A minibinder against gamma-crystallin M3-like

The binder covers a patch of strands, loops and a short helix on gamma-crystallin M3-like, a protein from percomorph fishes. Methionines and tyrosines make one side of the patch oily, while arginines give the other a positive charge. Every structure and every change in binding described here comes from computation, and none has been measured.

The target sequence is MTSTGMNMMSKIIFYEEKNFQGRSYECMSDCPDMSSYLSRCHSCRVERGCFMVYDRNNYMGNQYFMRRGEYSDYMSMMGMSDSIRSCRMIPMHRGSYRMRIYERENFGGQMSELMDDCDNVMDRFRMSNCMSCNVMEGHWLMYEQPQYRGRMMYVRPGEYRNFMNMGNSNMRFMSMRRITDSCY

The starting binder, 64 residues long, is MIDFRKLNIEDFERLFAYAVKTKDRVLASMMDLFLEKKAFDSEEDNKKVAKLLEKIEEFLDKNQ

The predicted pose of the binder on its target:
């Protein structure tokens, strides 16, 4: 097997038309601006790994987590935009998960530390929400509503003094979960 | 074409049973993507979604 190292590489294929038709663009890492390759995107396949896809360039806008699978018509079936503009490869993480969540922006208010999934910050910590966080280890998905519902945001190790992904400061998270390595 | 935005949780449960019976990995993938973040009106329904997602993801993992 001459491509043993390549078998572990993440890969997503975007298609201009639904049902995996039309021009395609293959990506094995991050892409900050897909408009250089496709004018639209109506279907995709994740062949290996996990990806976040974004409806604006530079990893902005609405975010969608895509694990290995075949996504044939997300515009017609779920109203997702045909304007996927960027994507980010989610690297496999082994080891512990750790983050600190804060009630207010800029690490203000009550702080709680997580090493595992949290389905409701109010129930578990008596926190009204999370408006900033410090991710020490692992990769996580954060959700605006409890039980991993609502708009999502992907976070990786680093400091997040606010969540201005949509160009406003009103994103507040109620639940978050680890991204585990089941995608390979 | 099915518009997932018009379905309630019981519809998704039936649709998943259909996907399992027919081994439709594409339908299951689409359901997983939509339900990953869909918020229903009641907290009870959202808890049912969590359980359904576990089943969908097991199906996709085992039927590669």
């Amino acid at each position: 097997m001459t491509s043993t190292g390549m078998n572990m590489m993440s890969k997503i294929i975007f298609y201009e038309e639904k049902n995996f038709q039309g021009r395609s663009y293959e990506c094995m890492s991050d892409c900050p601006d897909m408009s250089s390759y496709l004018s639209r995107c109506h279907s995709c396949r994740v062949e290996r790994g996990c990806f976040m896809v974004y409806d604006r360039n530079n990893y902005m806008g609405n975010q969608y987590f895509m694990r290995r699978g075949e996504y044939s018509d997300y515009m017609s079936m779920m109203g997702m935009s045909d304007s996927i503009r960027s994507c980010r490869m989610i690297p496999m993480h082994r080891g512990s998960y750790r983050m600190r969540i804060y009630e207010r922006e800029n690490f203000g208010g009550q702080m709680s530390e997580l090493m595992d999934d949290c389905d409701n910050v109010m129930d578990r910590f008596r926190m009204s929400n999370c408006m900033s966080c410090n991710v020490m280890e692992g990769h996580w998905l954060m959700y605006e509503q409890p039980q991993y519902r609502g708009r999502m945001m992907y976070v990786r190790p680093g400091e997040y003094r606010n969540f201005m992904n949509m160009g406003n400061s009103n994103m507040r998270f109620m639940s978050m979960r680890r991204i585990t390595d089941s995608c390979y | 074409m099915i518009d997932f935005r018009k379905l309630n949780i019981e519809d998704f449960e039936r649709l998943f049973a259909y996907a399992v019976k027919t081994k439709d990995r594409v339908l299951a993938s689409m359901m997983d993507l939509f339900l990953e973040k869909k918020a229903f009106d009641s907290e009870e329904d959202n808890k049912k979604v969590a359980k359904l997602l576990e089943k969908i993801e097991e199906f996709l993992d085992k039927n590669q």

The binder's second helix lies across the patch, with M30, L33 and F34 against the target's M78, and D32 and E36 paired with target arginines. Each step mutates the running best, which at first is this starting design.

In step 1, A39T+D61S is predicted to make binding weaker. Binder A39, in the loop after the second helix, only grazes the target, and threonine there packs against target Q145. In the third helix, D61 loses its faint contact with target S182 on becoming serine. Binder S29 also loses its packing and backbone hydrogen bond with target E70, which may outweigh the gain, though neither mutation can be singled out.

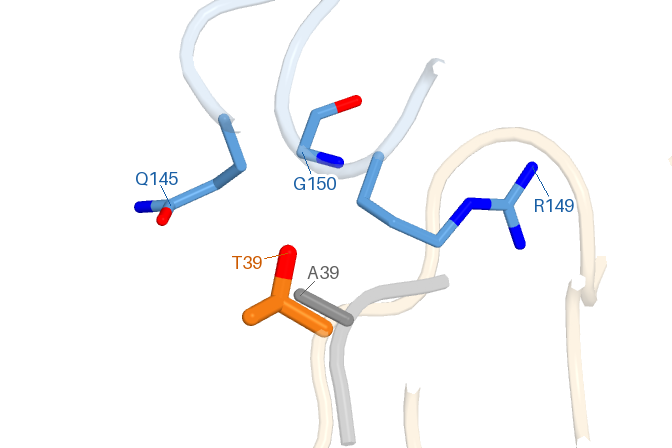
Close-up of A39T near target Q145, R149 and G150, with the old side chain gray, the new one orange and target residues blue, as in all the close-ups. Each close-up shows one of several predicted models, with close polar atoms joined by dashes; the discussion ignores those that don't recur across predictions.

In step 2, evaluating A39P suggests far poorer binding. The binder can no longer be placed on the target with confidence. Alanine made little contact, so the likely cause is the backbone: proline restricts its angles and removes an amide hydrogen, right beside K38, whose backbone bonds to target R149.

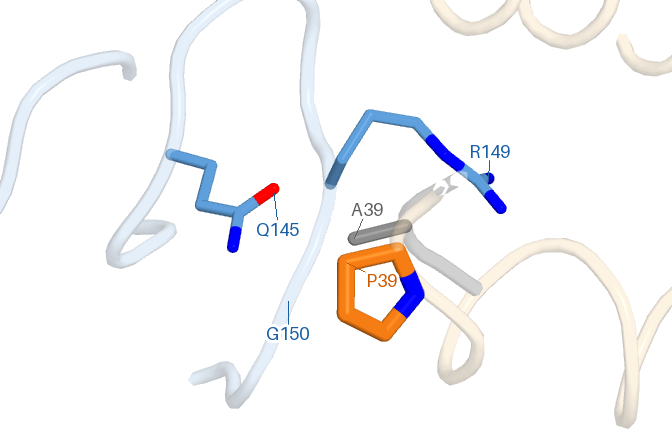
Close-up of A39P with target Q145, R149 and G150.

Step 3 modifies the binder through D3S, and its predicted affinity falls. Binder D3, in the opening loop, only brushes target S76 and M77, yet the variant has no reliable placement. Such faint contacts do not explain the result.

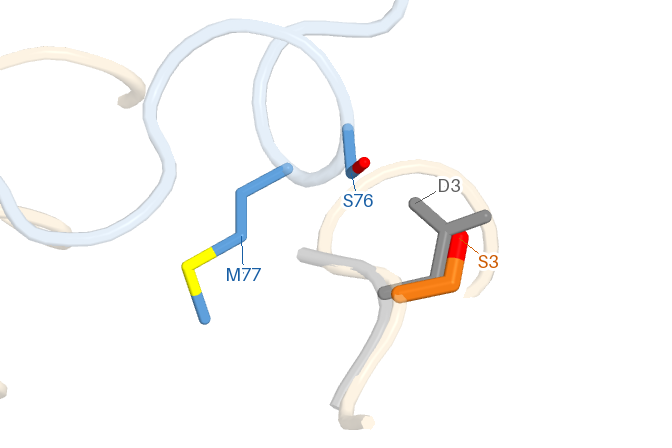
Close-up of D3S with target S76 and M77.

Next to the running best, the L33W variant of step 4 is expected to bind worse. Binder L33 sits midway along the second helix, among target M66, Y71 and M78. Tryptophan keeps the hydrophobic character but leaves the docking uncertain, probably because its double ring is too large for the space.

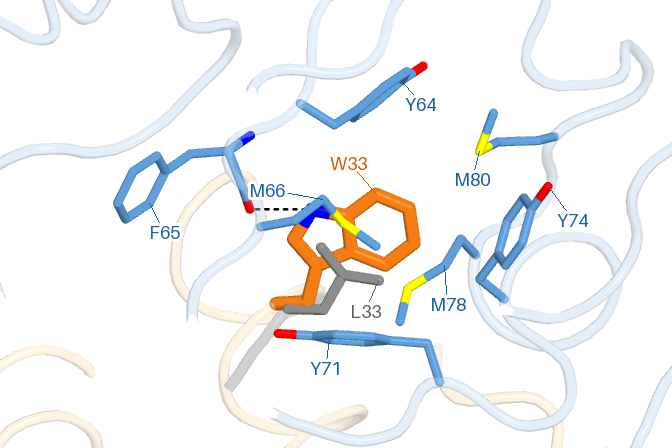
Close-up of L33W among target residues including M66, Y71 and M78.

In step 5, I2K+K38E makes predicted binding much weaker, and no dependable complex emerges. Binder I2 lay at the fringe, near target S76 and M77, while K38 bonded to target R149 through its backbone. Glutamate might seem a good neighbor for arginine, but the original contact was not a charge pair, and the two mutations cannot be separated.

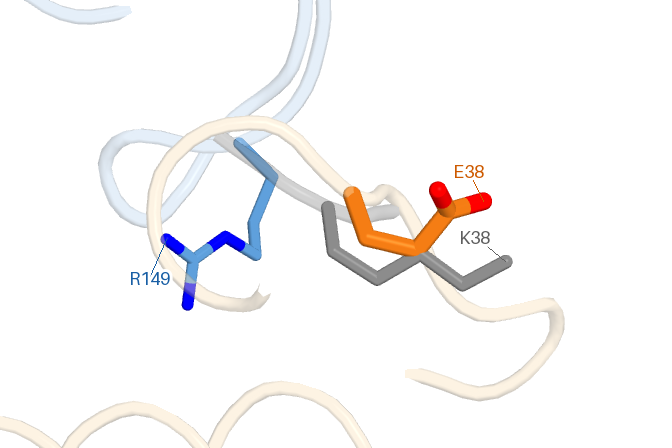
Close-up of K38E with target R149.

In step 6, the calculation for V26S+L33F suggests poorer binding, again without a trustworthy placement. Serine offers less packing surface than binder V26, which rested on target E70 and S72. Phenylalanine puts another rigid ring where L33 fitted. Crowding would agree with step 4, although V26S may share responsibility.

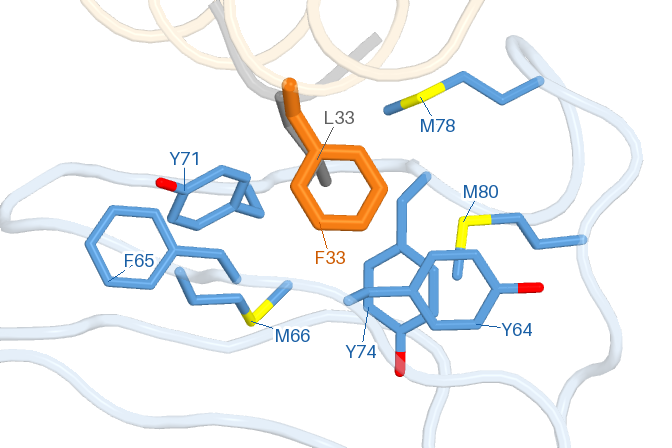
Close-up of L33F among target residues including M66, Y71 and M78.

Step 7 introduces L35K, and computed affinity falls sharply. Binder L35, late in the second helix, holds target R149 by a backbone hydrogen bond, which lysine could also make. The position of the variant is nevertheless unresolved. Perhaps leucine supports the binder's own fold, or the added positive charge is unwelcome near the arginine.

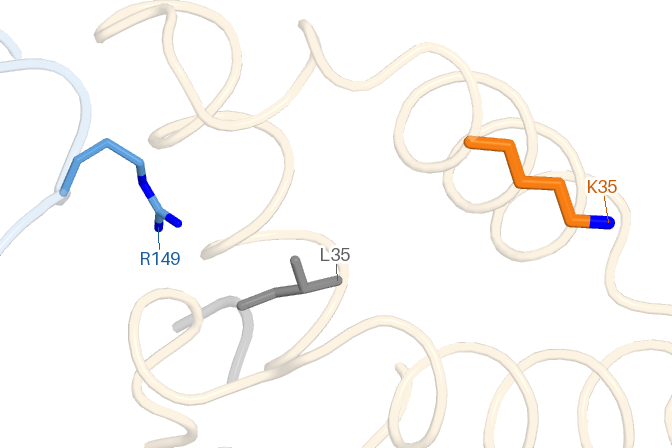
Close-up of L35K with target R149, the variant laid onto the earlier design's pose.

Compared with the running best, the K38H variant of step 8 is predicted to bind better. Histidine keeps the backbone bond to target R149, while binder M30 gains packing on target D73 and binder K37 on target Y143. Replacing lysine with a mostly neutral ring may ease repulsion from the arginine. K38H is carried forward.

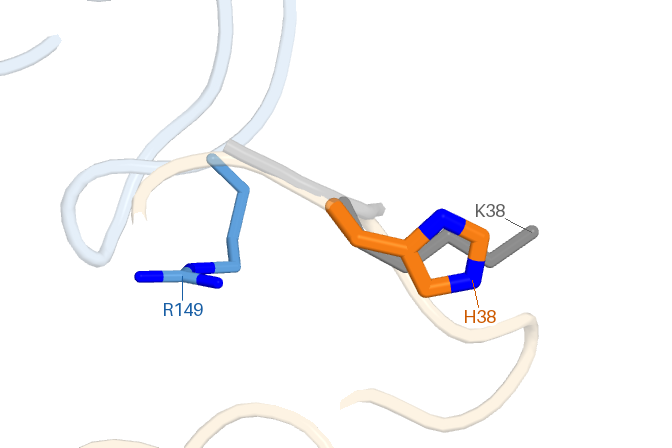
Close-up of K38H with target R149.

In step 9, F4M+A39V makes binding weaker in the prediction. In the binder's opening loop, methionine preserves both the packing and the backbone bond that F4 made with target M77. Valine reaches target Q145, but binder S29 loses its hold on target G69 and E70. This echoes step 1, so a branched residue at 39 may shift the binder, though both tests include a second mutation.

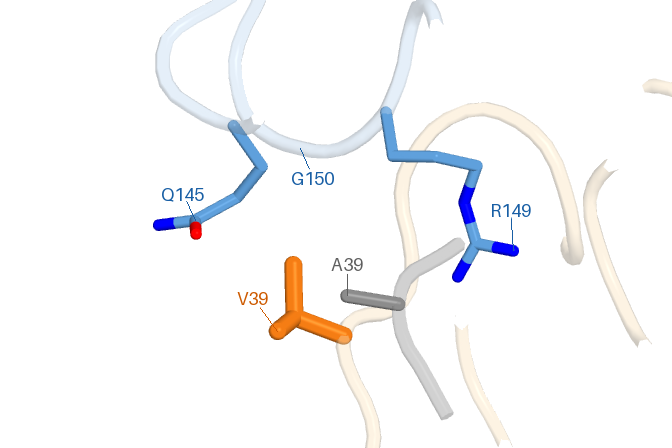
Close-up of A39V with target Q145, R149 and G150.

In step 10, modelling D32N+E36K suggests far poorer binding, with no credible docked arrangement. On the second helix, D32 formed a salt bridge with target R67, and E36 with both R67 and R177. Neutralizing one acid and reversing the other removes those pairs and plausibly sets lysine against the arginines.

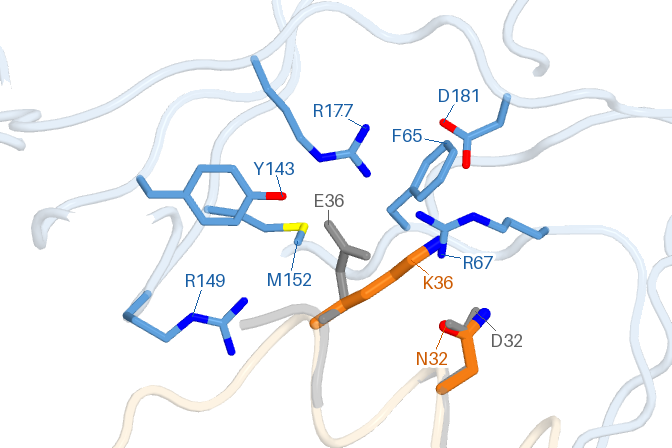
Close-up of D32N+E36K with target residues including R67, Y143 and R177, the variant laid onto the earlier design's pose.

Step 11 changes the binder through A50E, and its predicted affinity falls. Binder A50, in the third helix, had no lasting contact, whereas glutamate forms salt bridges with target R149 and R177. The contacts alone do not account for the decline. One possibility is competition with binder E36, which already pairs with R177.

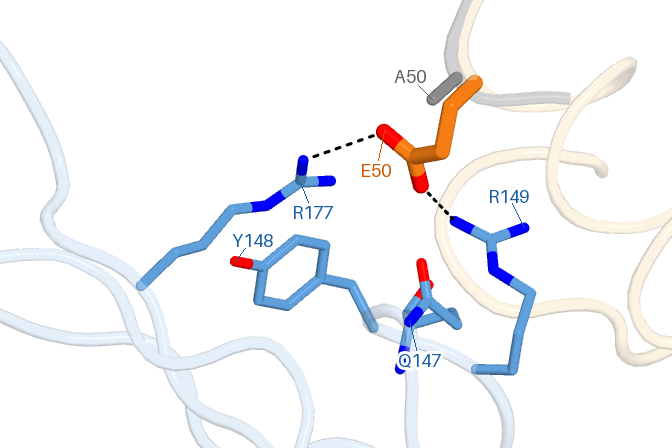
Close-up of A50E with target Q147, Y148, R149 and R177.

Against the running best, the E36F variant of step 12 is computed to bind worse. The salt bridges to target R67 and R177 disappear, and the ring packs on target F65 and L141, showing that there is hydrophobic surface beside the charges. Elsewhere, binder V26 trades target E70 for F20, and binder K37 loses packing on target G150. In this setting the new packing apparently does not repay the losses.

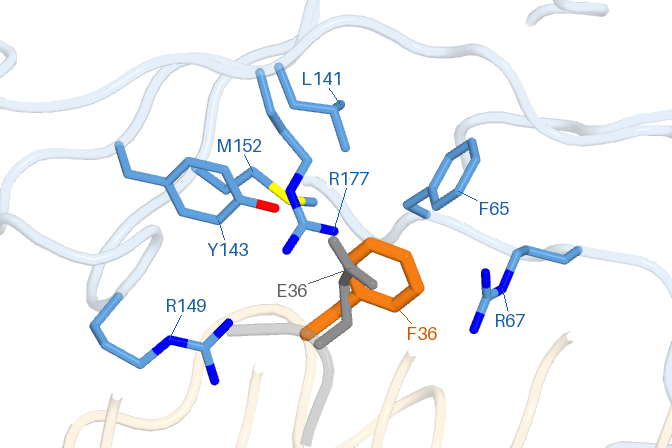
Close-up of E36F with target residues including F65, R67, L141 and R177.

In step 13, M30H+E36F is predicted to make binding stronger. Binder M30 lay against target Y71, D73, Y74, M77 and M78. Histidine gives up some of that packing, but its ring nitrogens allow hydrogen bonds, here to the backbone of target S72 and D73. F36 packs on target F65, R67 and L141, and binder R25 reaches target E70, although binder F4 loses its backbone bond to M77. Since this variant differs from step 12 only by M30H, histidine earns the credit when F36 is present. Both mutations are carried forward.

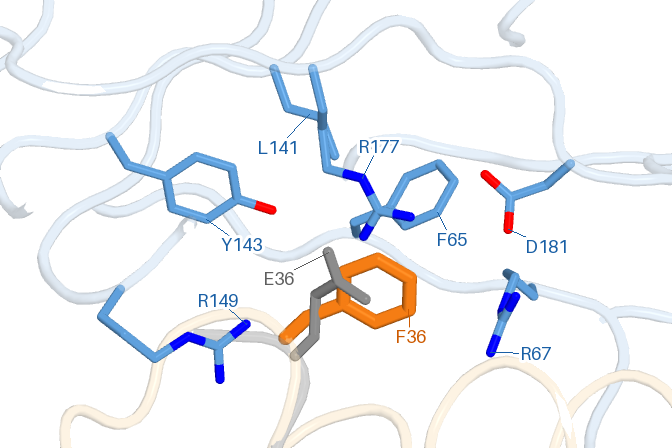
Close-up of E36F with target residues including F65, R67, L141 and Y143.

In step 14, evaluating A39P on the new running best suggests far poorer binding. Proline packs on target R149 as alanine now does, and binder F40 gains a backbone bond to it. Farther away, binder H30 loses target D73 and L33 loses target M66, despite a new bond from H30 to target S72. As in step 2, a constrained loop may be disturbing how the second helix sits.

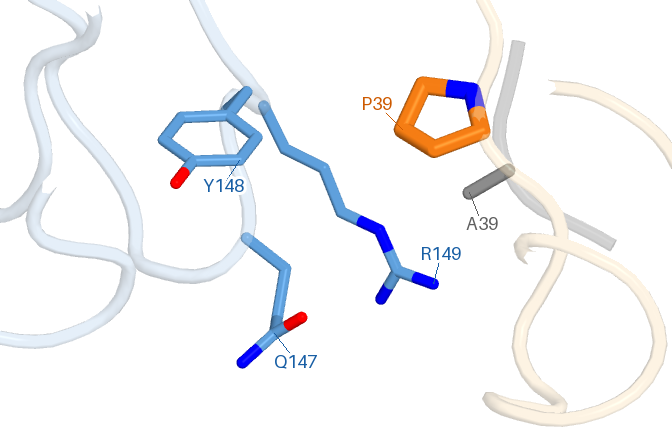
Close-up of A39P with target Q147, Y148 and R149, the old binder laid onto the new pose.

Step 15 alters the binder through D32H+A50E, and its predicted affinity rises. H32 exchanges a salt bridge with target R67 for packing on F65 and R67. E50 bridges to target R149 and R177, as in step 11, and also packs on Y148, while binder F36 leaves R67 and gains M152. With E36 gone, E50 may now supply a charge partner that R177 lacked, but D32H was never tested alone, so the gain belongs to the pair. Both are carried forward.

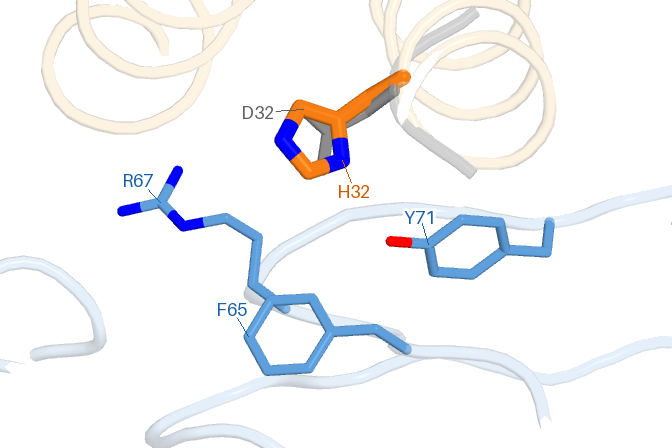
Close-up of D32H with target F65, R67 and Y71.

Next to the running best, the V26I+K37R variant of step 16 is expected to bind about equally well. Isoleucine packs on target F20 and S72, where valine had become marginal. At the end of the second helix, arginine retains K37's packing on target Y64 and M152 and its backbone bond to G150, but loses the hydrogen bond to Q63 and packing on Y143. Gains and losses may cancel, and neither mutation is kept.

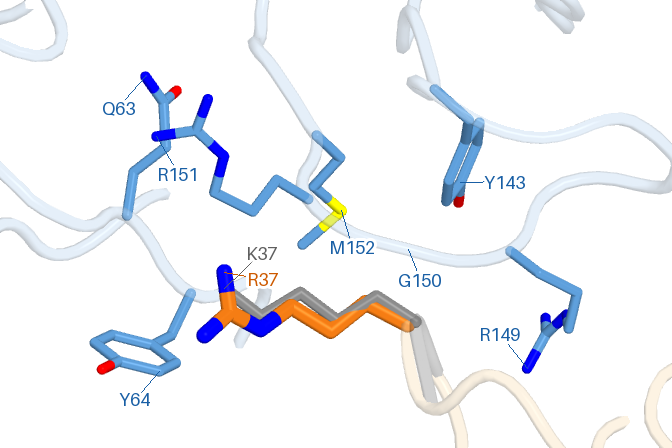
Close-up of K37R with target residues including Q63, Y64, Y143, G150 and M152.

In step 17, S29F+H30W makes modelled binding much weaker, and the binder's placement becomes uncertain. Binder S29 and H30 fitted closely against target G69 to D73, hydrogen bonding to its backbone. Two bulky rings probably crowd that stretch and disrupt the bonds, though their separate effects are unknown.

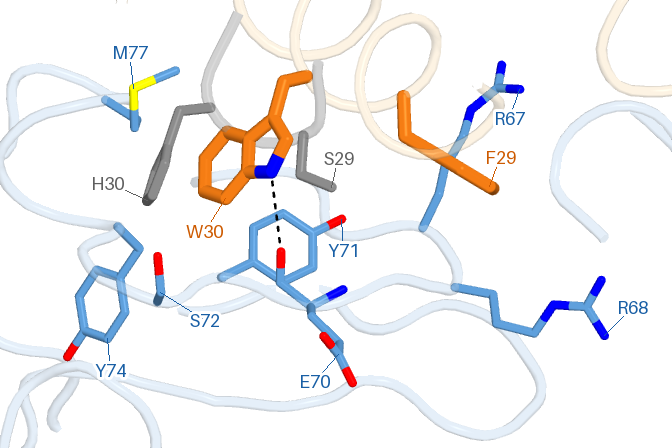
Close-up of S29F+H30W with target residues including E70, Y71, S72 and Y74.

In step 18, the calculation for L35F+K47Y suggests far poorer binding. Binder F35 keeps the backbone bond to target R149. In the third helix, tyrosine scarcely reaches target Q147, where K47 packed, and binder V49 loses R149. These modest losses hardly explain so large a drop. A role for L35 within the binder's fold would fit both this result and step 7.

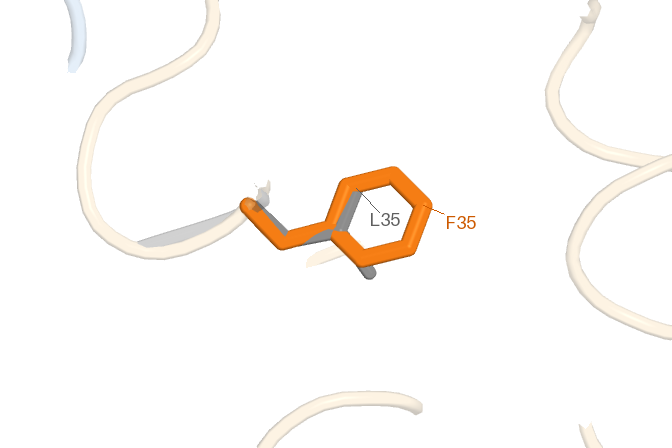
Close-up of L35F, with no target residue near enough to be drawn.

The best design overall is that of step 15, which carries M30H+D32H+E36F+K38H+A50E. It is predicted to bind far better than the starting design, and its interface is modelled with confidence.

Its sequence is MIDFRKLNIEDFERLFAYAVKTKDRVLASHMHLFLFKHAFDSEEDNKKVEKLLEKIEEFLDKNQ

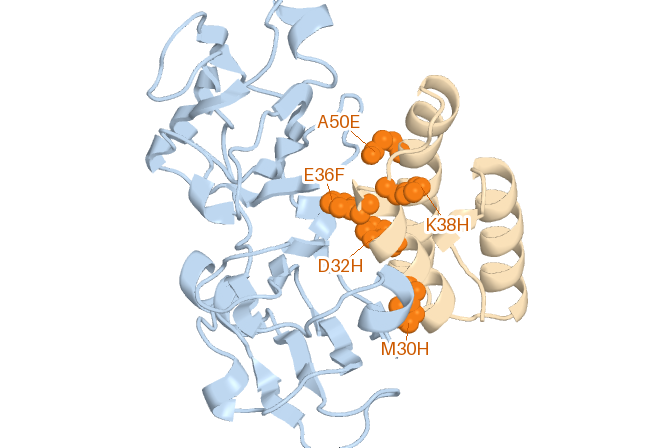
The whole final complex, with the target pale blue, the binder pale orange and the side chains that differ from the start as orange spheres.

For this target, the predictions favor a second helix that combines backbone hydrogen bonds with well-fitted packing. A small serine at binder position 29 and histidine at 30 meet the target backbone at E70, S72 and D73. Leucine at 33 and phenylalanine at 34 cover M78. Histidine at 32 and phenylalanine at 36 pack on F65, while L35, F36, K37 and H38 fasten to R149 and G150, with histidine preferred to lysine at 38. From the third helix, glutamate at 50 pairs with R149 and R177. F36 and E50 are favored only in combination with other changes, since each lowered predicted binding when first tried alone.

The predictions disfavor large aromatic rings at 33 or at 29 and 30 together, replacement of L35 or D3, and lysine at 36 with the acid at 32 removed. At 39 they favor keeping alanine and, above all, avoiding proline.